The target is RelE, an addiction module toxin from an unclassified Candidatus Omnitrophota, and the binder is a nanobody; each chain is numbered straight through from its first residue.

Target sequence: MYNLEISPSAFKYLEQLTKKHKNVADRIAYSLDRLRTEPLMGKKLMGELKGLRSLRVGDYRVIYCVVARKILIQVIKIGHRREIYT

Starting nanobody: QVQLVESGGGLVQAGGSLRLSCAASGFPLDSSAVHWYRQAPGKEREWVAAISVMVFLKHYADSVKGRFTISRDNAKNTVYLQMNSLKPEDTAVYYCNVKRFSGDGEDSDYWGQGTQVTVSA

Predicted structure:
């Protein structure tokens, strides 16, 4: 089972979602927990984001990487699909 | 059968502490998000705190941040709300809300019956 770290910006985004869109925030947190046993579940990203993965949760995306040597998932960014790559 | 039982409410003087419990039966809480809400007489139900499936993801309303701590004990299938430095404004019925996830499918949403907290001046 992988350990999971969340960047400060992703954590803050979840905190704001929990205040305004609780079901979405809870669903995202559930999907993050699944990554600990299914680290490759997200889609591989290409181009300038090569080495990262994108997990889809409804209209939201979680950008993360897997550091296999450390058995670690690093959540980089969480955002709405229309905003996540800006 | 799914049941949620809140407990730990009561009468306490301002500045005191209480620990609320939300015990679940019929399903494991370790895959659920748990929220605490409160409702004072004549007021709308107010969100207080949340603990996600991932226990390090904890969030609080600004009015309770620094005074209240949410926690989870999976061995006892229970979520706690530790309430310190209580104020008369904290007087309310406190409800736990549990959201169960069924993978990518439909979610279930359960409420307890509530526990009364009264903070006297």
């Amino acid at each position: 089972m992988y350990n999971l770290e969340i960047s400060p910006s992703a954590f803050k985004y979840l905190e704001q979602l929990t205040k305004k869109h609780k079901n979405v925030a809870d669903r995202i947190a559930y999907s993050l927990d699944r990554l600990r046993t299914e680290p490759l579940m997200g889609k591989k990203l290409m181009g300038e984001l090569k080495g990262l993965r994108s997990l889809r949760v409804g209209d939201y995306r979680v950008i993360y990487c897997v550091v296999a040597r450390k058995i670690l998932i690093q959540v980089i960014k969480i955002g709405h699909r229309r905003e996540i790559y800006t | 059968q799914v049941q949620l039982v809140e407990s730990g409410g009561g009468l306490v003087q301002a500045g005191g502490s209480l620990r609320l419990s939300c015990a679940a039966s019929g399903f494991p809480l370790d895959s659920s998000a748990v929220h605490w809400y409160r409702q004072a007489p004549g007021k709308e139900r107010e969100w207080v705190a949340a603990i996600s499936v991932m226990v390090f993801l904890k969030h609080y309303a600004d009015s309770v941040k620094g005074r209240f701590t949410i926690s989870r004990d999976n061995a006892k299938n229970t979520v706690y709300l530790q309430m310190n430095s209580l104020k008369p404004e904290d007087t309310a019925v406190y409800y736990c809300n549990v959201k169960r996830f069924s993978g990518d499918g439909e979610d279930s949403d359960y409420w307890g019956q509530g526990t009364q907290v009264t903070v006297s001046a």

All structures here are models, and every effect on binding is read from a computed estimate of the interface, not from an experiment.

Take the starting nanobody as the incumbent, the name used here for the best design so far. G105 sits in CDR3, where its backbone hydrogen-bonds to the target's R27. What does the swap G105N do? It is predicted to be harmless, with binding about the same, and the incumbent stays. N105 now only grazes the target's R27, and the backbone bond from the binder's G103 to R27 goes too. Those bonds are probably worth little in the model, since losing them costs almost nothing.

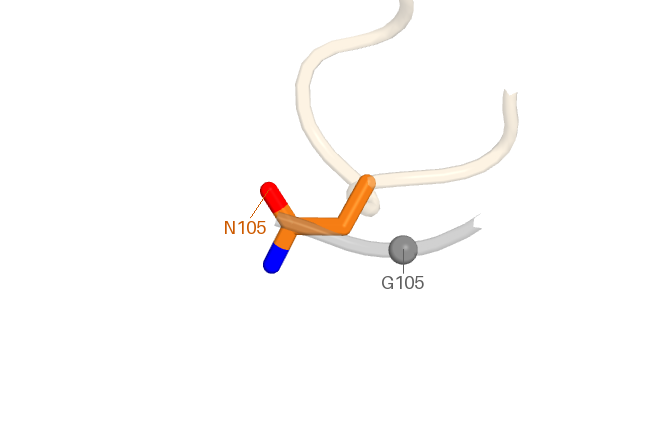
Close-up of G105N, with the old side chain in gray and the new one in orange; target residues are blue in these views, but none is close enough to be drawn here. The close-ups each come from a single predicted structure, whose polar contacts are dashed; only those that persist from model to model count as bonds in the text.

The next step joins two swaps, S31Y in CDR1 and L57N in CDR2. S31 makes no lasting contact with the target, while L57 lies against the target's I6, F11 and L14. How does the pair fare? It is predicted to bind far worse, and the incumbent stays. The model no longer settles on a position for the binder, so the new contacts are unknown. A likely contributor is L57N, which sets a polar side chain against a greasy patch, but the two swaps were not separated.

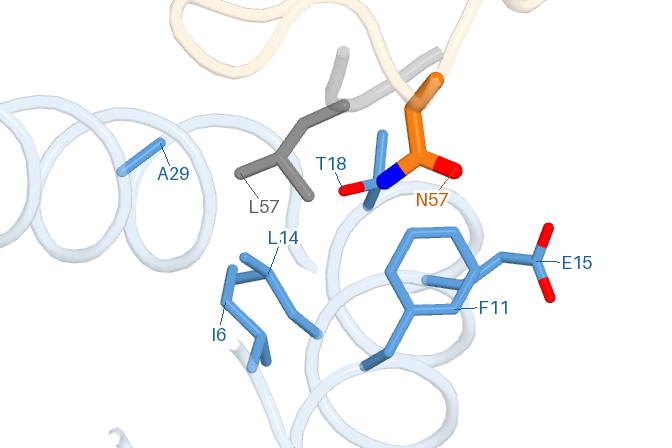
Close-up of L57N, with the target's I6, F11, L14, E15, T18 and A29.

Now consider H35N in CDR1 with K99N in CDR3. H35 touches the target's K22 and D26 and hydrogen-bonds to D26; K99 hydrogen-bonds to N23 and forms a salt bridge with D26. Can two asparagines stand in? The modelled interaction gets far weaker, with no reliable placement of the binder, so the incumbent is kept. Asparagine is neutral, so K99N gives up the charge attraction to D26, which may be part of the loss. How much belongs to H35N is unknown.

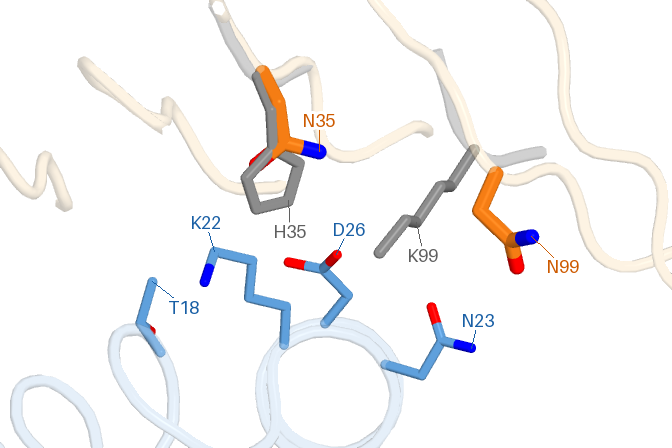
Close-up of K99N and H35N laid onto the earlier design's pose, with the target's T18, K22, N23 and D26.

What if CDR3 takes F101P and G105S together? F101 rests against the target's D26, R27 and Y30, and G105 offers its backbone bond to R27. This step scores far below the incumbent, which remains in place, and the model gives no dependable view of the new contacts. Proline is smaller than phenylalanine and has no aromatic ring, so contact around Y30 may shrink. G105S could also play a part, although another swap at 105 was harmless.

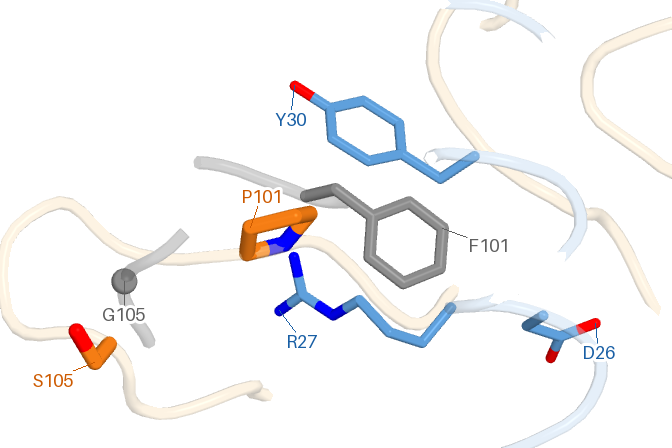
Close-up of F101P and G105S laid onto the earlier design's pose, with the target's D26, R27 and Y30.

Staying in CDR3, suppose G103S is made with D107Y. The backbone of G103 hydrogen-bonds to the target's R27 and Y30, and D107 forms a salt bridge with R27. What follows? The pair is predicted to weaken binding greatly, and the incumbent holds. Its contacts cannot be read, because the predicted placement is not trustworthy. Tyrosine carries no negative charge, so D107Y removes the partner for R27's positive charge, a plausible part of the cost; the share due to G103S is open.

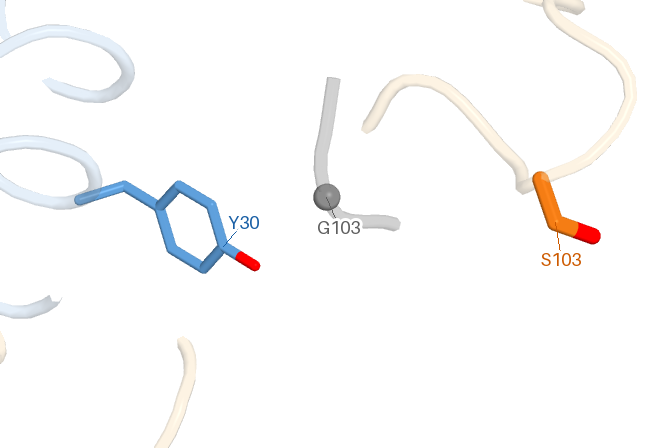
Close-up of G103S laid onto the earlier design's pose, with the target's Y30.

Three swaps come next: S52D and M54Y in CDR2, and F101W in CDR3. S52 just grazes the target's A29, M54 sits against L4, L32 and D33, and F101 covers D26, R27 and Y30. Is the trio an improvement? It is predicted to be very harmful, and the incumbent stays. Again the model cannot place the binder with any certainty. S52D brings a negative charge to a region that holds the target's D26, so repulsion is one possible cause, but three swaps at once leave the blame unassigned.

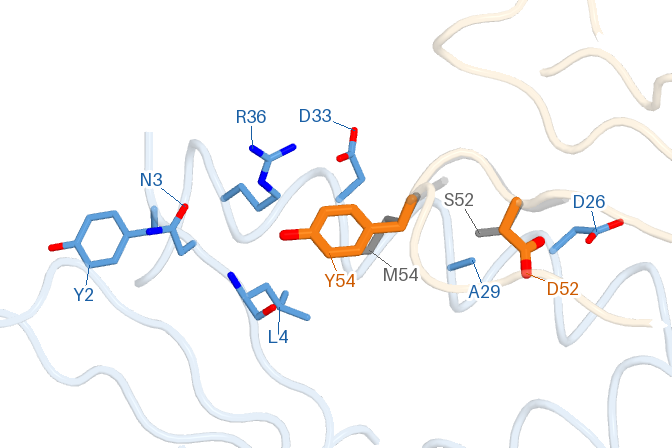
Close-up of M54Y and S52D laid onto the earlier design's pose, with the target's Y2, N3, L4, D26, A29, D33 and R36.

How about V53D with M54Y, neighbors in CDR2? V53 rests on the target's D33, and M54 touches L4, L32 and the same D33. The design is predicted to bind far worse than the incumbent, which is carried on. Where the new side chains would lie remains unresolved. V53D would put an acid beside an acid, so like charges may repel at D33; M54Y could matter as well.

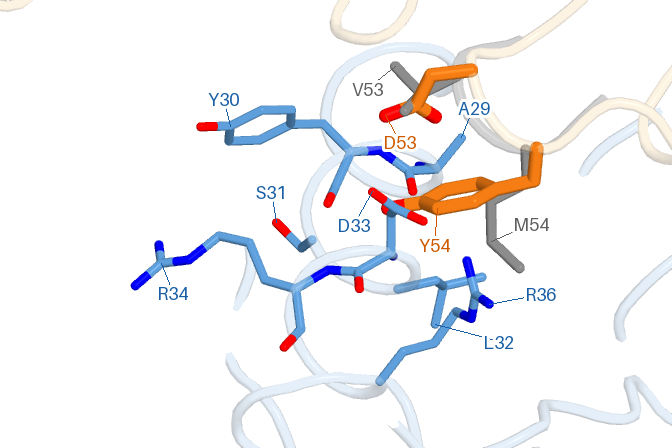
Close-up of M54Y and V53D laid onto the earlier design's pose, with the target's A29, Y30, S31, L32, D33, R34 and R36.

A single, small swap follows: A33G in CDR1, where A33 touches the target's D26. Does removing one methyl group matter? The modelled interaction gets much weaker, and since nothing else changed, the effect belongs to this swap. The incumbent stays. No firm position emerges for the variant. Glycine has no side chain to offer D26, yet that lost contact alone hardly explains so large a drop.

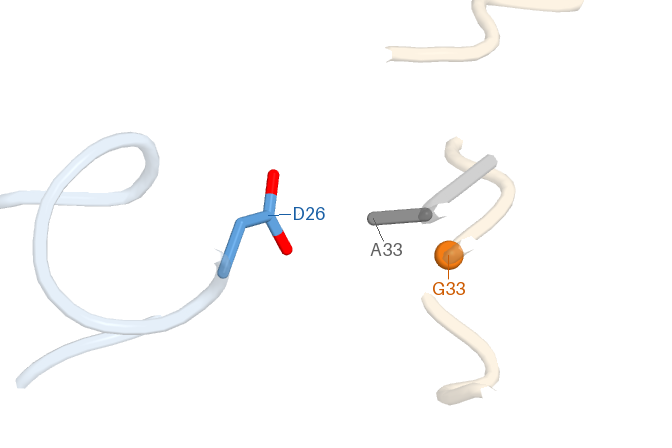
Close-up of A33G, with the target's D26.

Next, M54S in CDR2 is paired with F101V in CDR3. M54 lies on the target's L4, L32 and D33, and F101 on D26, R27 and Y30. Can both be trimmed? The result scores far below the incumbent, which is unchanged, and the model offers no clear interface to inspect. Both replacements are smaller, so buried contact has probably been lost, though from which site more is not shown.

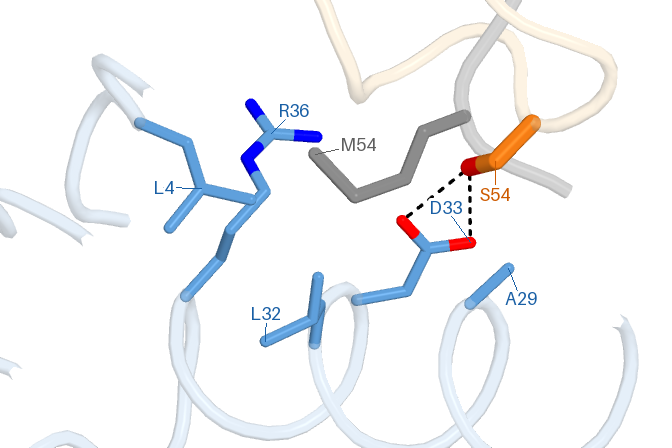
Close-up of M54S, with the target's L4, A29, L32, D33 and R36.

What happens when CDR3 carries F101D alone, in place of the phenylalanine that covers the target's D26, R27 and Y30? Binding is predicted to be far weaker. The incumbent remains, and this time the loss can be pinned on one residue. The variant's contacts stay undetermined. A charged aspartate cannot replace the hydrophobic surface of phenylalanine, and it would sit near the acidic D26, which likely makes matters worse.

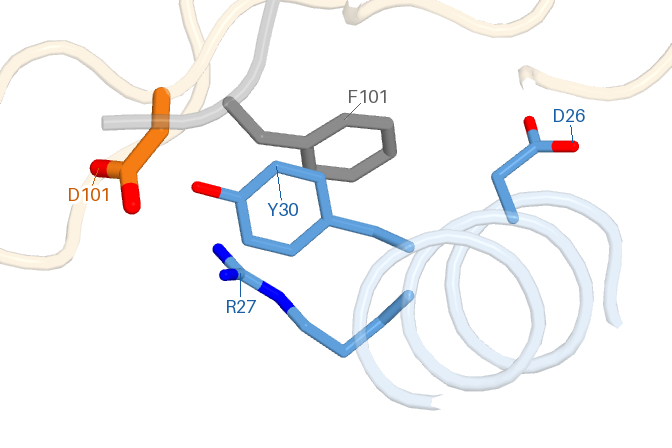
Close-up of F101D laid onto the earlier design's pose, with the target's D26, R27 and Y30.

Consider L57G in CDR2 together with G103A in CDR3. L57 fits against the target's I6, F11 and L14; G103 gives backbone hydrogen bonds to R27 and Y30. Does the interface survive? This step is predicted to be very harmful, leaves no well-defined placement, and does not displace the incumbent. L57G strips away a whole hydrophobic side chain, a likely source of loss, but G103A was not tested apart from it.

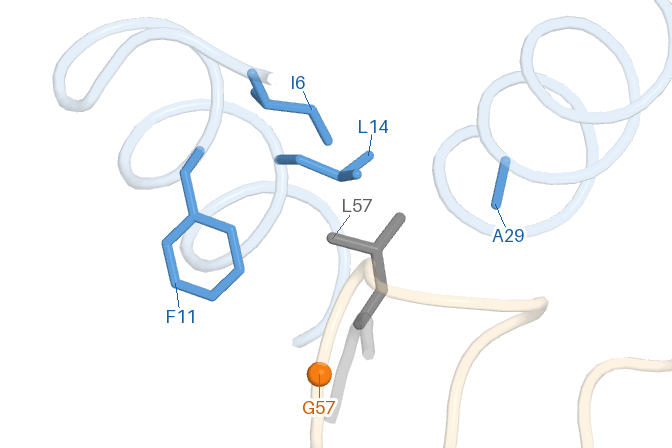
Close-up of L57G, with the target's I6, F11, L14 and A29.

Position 33 in CDR1 returns with A33K. The alanine touches the target's acidic D26, so does a positive charge help here? On its own, the swap is predicted to weaken binding greatly, and the incumbent stands. The model does not settle on a pose that would show where the lysine goes. Opposite charge is evidently not enough; lysine is much larger than alanine, and there may be no room for it.

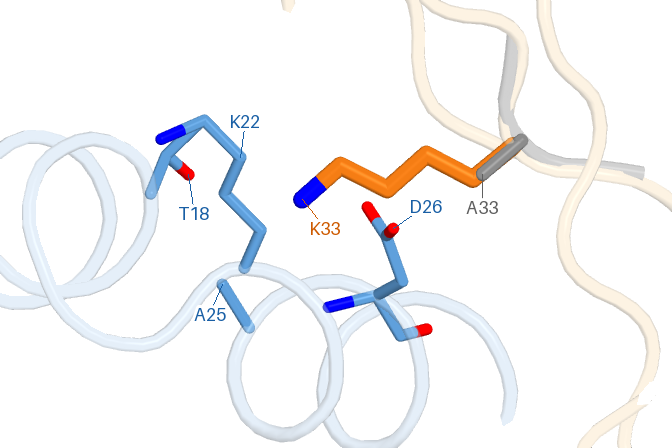
Close-up of A33K laid onto the earlier design's pose, with the target's T18, K22, A25 and D26.

D109E, late in CDR3, lengthens an acid that has no lasting contact with the target. Can it change anything? The variant is predicted to bind better, and it becomes the incumbent. Yet E109 does not touch the target either, and the backbone bond from the binder's G103 to the target's R27 disappears. The contacts do not explain the gain.

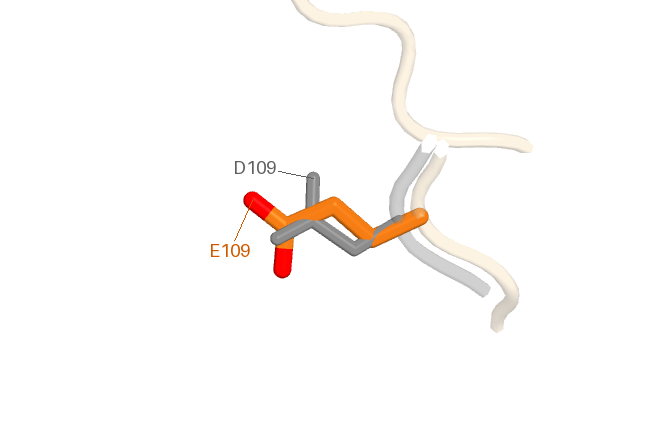
Close-up of D109E, with no target residue close enough to be drawn.

On that new incumbent, CDR2 takes three swaps: S52Y, M54S and H59Y. S52 grazes the target's A29, M54 touches L4, L32 and D33, and H59 lies on F11, E15 and T18. What does the trio do? It is predicted to strengthen binding and becomes the incumbent. Y52 hydrogen-bonds to T18 and D26 and rests on A25, D26 and A29. Y59 keeps the old contacts, adds L14, and hydrogen-bonds to the backbone of F11. S54 bonds to D33, and its backbone to R36. V55 gains contact with L32 and D33, while V53 loses Y30 and D33 and F56 loses I6. The two tyrosines, large and able to hydrogen-bond, probably help, but the gain belongs to the trio.

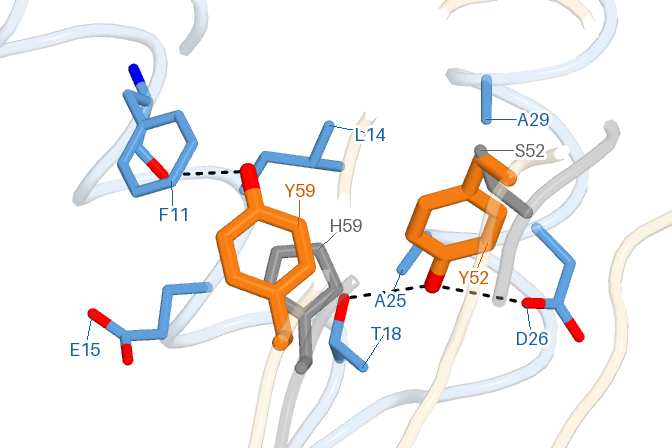
Close-up of H59Y and S52Y, with the target's F11, L14, E15, T18, A25, D26 and A29.

Now S54Q and Y59E are made in the same loop. S54 bonds to the target's D33 and R36; Y59 covers F11, L14, E15 and T18 and bonds to the backbone of F11. Is this a fair exchange? The modelled interaction gets far weaker, so the incumbent stays. Q54 does reach D33 and R36, with a hydrogen bond to R36. E59, however, loses the tyrosine's contacts and lies near E15, where two negative charges should repel. That is the likelier fault, though the swaps came together.

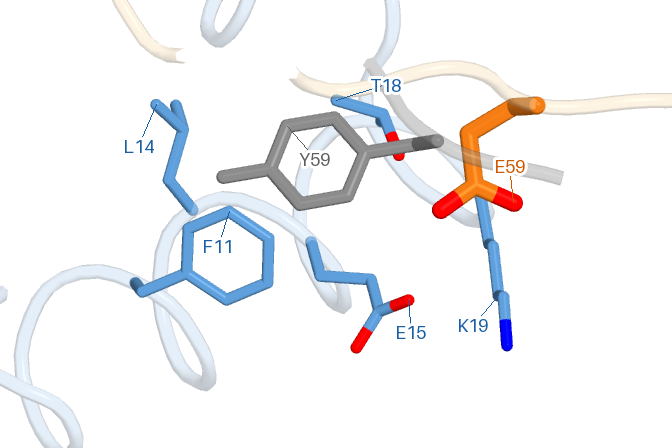
Close-up of Y59E, with the target's F11, L14, E15, T18 and K19.

V55A in CDR2 is joined by F101L in CDR3. V55 touches the target's L32 and D33, and F101 still covers D26, R27 and Y30. Better or worse? The pair scores above the incumbent and replaces it. A55 makes no steady contact, but L101 keeps all three of the phenylalanine's partners. Elsewhere V53 regains D33 and F56 reaches L4 and I6, while Y52 loses its bond to D26 and S54 its firm hold on D33 and R36. Leucine is hydrophobic too, which probably lets it fill the role; the contacts do not show which swap brings the gain.

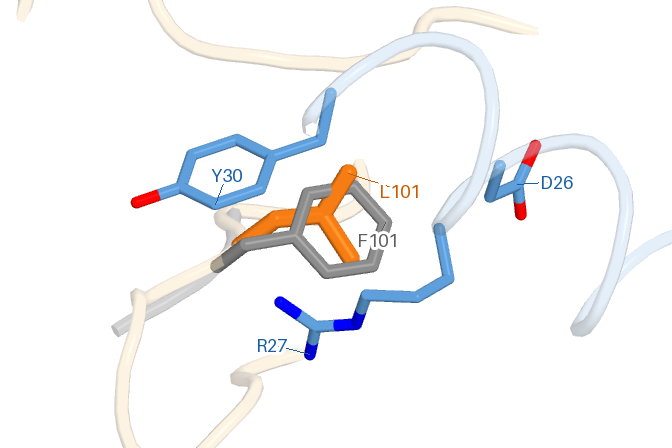
Close-up of F101L, with the target's D26, R27 and Y30.

Suppose A33S in CDR1 is combined with V53P in CDR2. A33 touches the target's D26, and V53 touches D33. How does this step turn out? It is predicted to be helpful, and the design becomes the incumbent. S33 keeps the contact with D26 and adds a hydrogen bond to it, while P53 still rests on D33. Serine is small and polar, so it can plausibly gain that bond without needing much space. The share owed to V53P is not known.

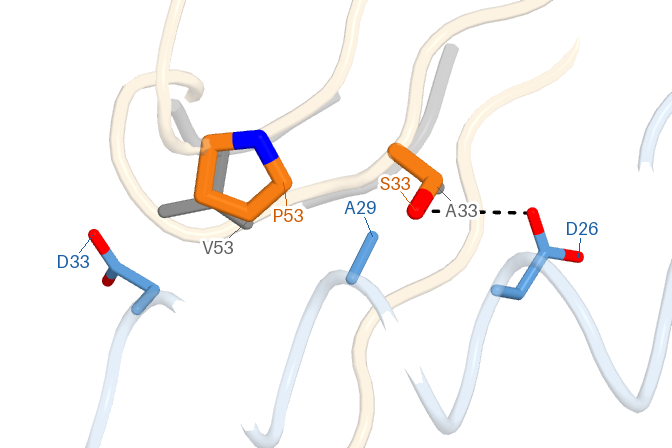
Close-up of A33S and V53P, with the target's D26, A29 and D33.

Finally, S54M and Y59L meet in CDR2. S54 now only brushes the target's D33 and R36, and Y59 covers F11, L14, E15 and T18 and bonds to the backbone of F11. Does more grease help? Binding is predicted to be far weaker, and the incumbent stays. M54 gains L4, L32, D33 and R36, but L59 loses L14 and the bond to F11, and S33 loses its bond to D26. Leucine cannot hydrogen-bond through its side chain, which may explain part of the drop; the pair leaves the rest unsettled.

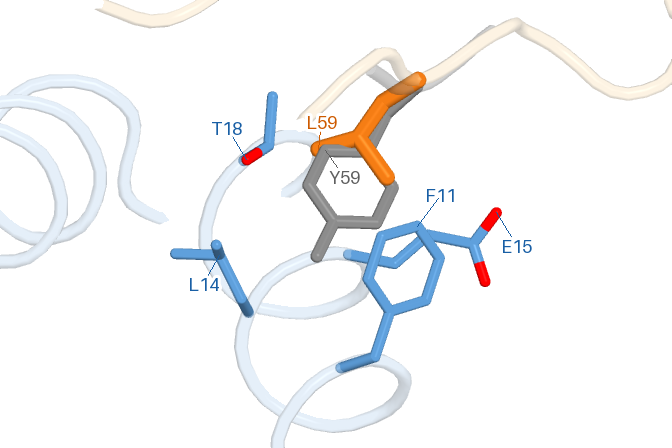
Close-up of Y59L, with the target's F11, L14, E15 and T18.

The best design is therefore the one carrying A33S, S52Y, V53P, M54S, V55A, H59Y, F101L and D109E, and it is predicted to bind far better than the starting nanobody.

Final nanobody: QVQLVESGGGLVQAGGSLRLSCAASGFPLDSSSVHWYRQAPGKEREWVAAIYPSAFLKYYADSVKGRFTISRDNAKNTVYLQMNSLKPEDTAVYYCNVKRLSGDGEDSEYWGQGTQVTVSA

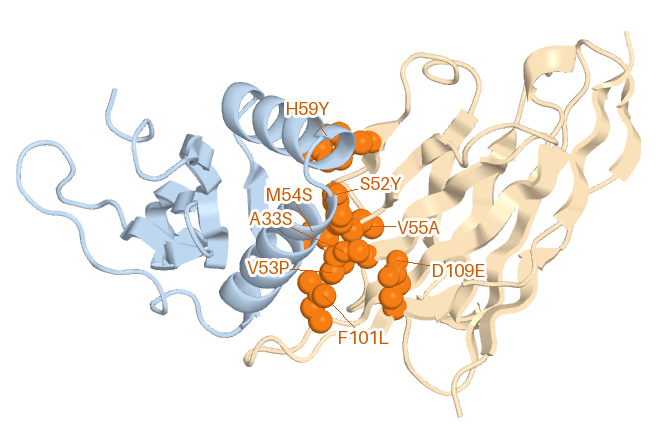
The whole final complex, with the target in pale blue, the binder in pale orange, and the side chains that differ from the start as orange spheres.

What does this target want from a binder? At 101, against the target's D26, R27 and Y30, the predictions favor a hydrophobic side chain: phenylalanine and leucine both serve, and aspartate alone is very costly. Proline, valine and tryptophan appear only in failing combinations, so their own effects are unsure. At 33, beside D26, they favor something small. Alanine works, serine belongs to a successful pair, and glycine and lysine each fail alone.

In CDR2, tyrosines at 52 and 59 look favorable, reaching T18 and the A25 to A29 stretch, and F11 to T18, respectively. They arrived together, so neither has proven its worth alone. Leucine at 57 suits the greasy I6, F11 and L14; both replacements failed, each in company. Position 54 seems more forgiving, since methionine and serine both occur in incumbents.

Charge is best matched to its surroundings. K99 pairs with D26 and D107 with R27, and the steps that removed them did badly, though never singly. D62 with K19 and K65 with E15 look sensible but were not tested. New acids near E15, D26 or D33 are best avoided, as every step that placed one there is predicted to do far worse. Last, D109E is a reminder that a swap can score better without touching the target, for reasons the contacts do not reveal.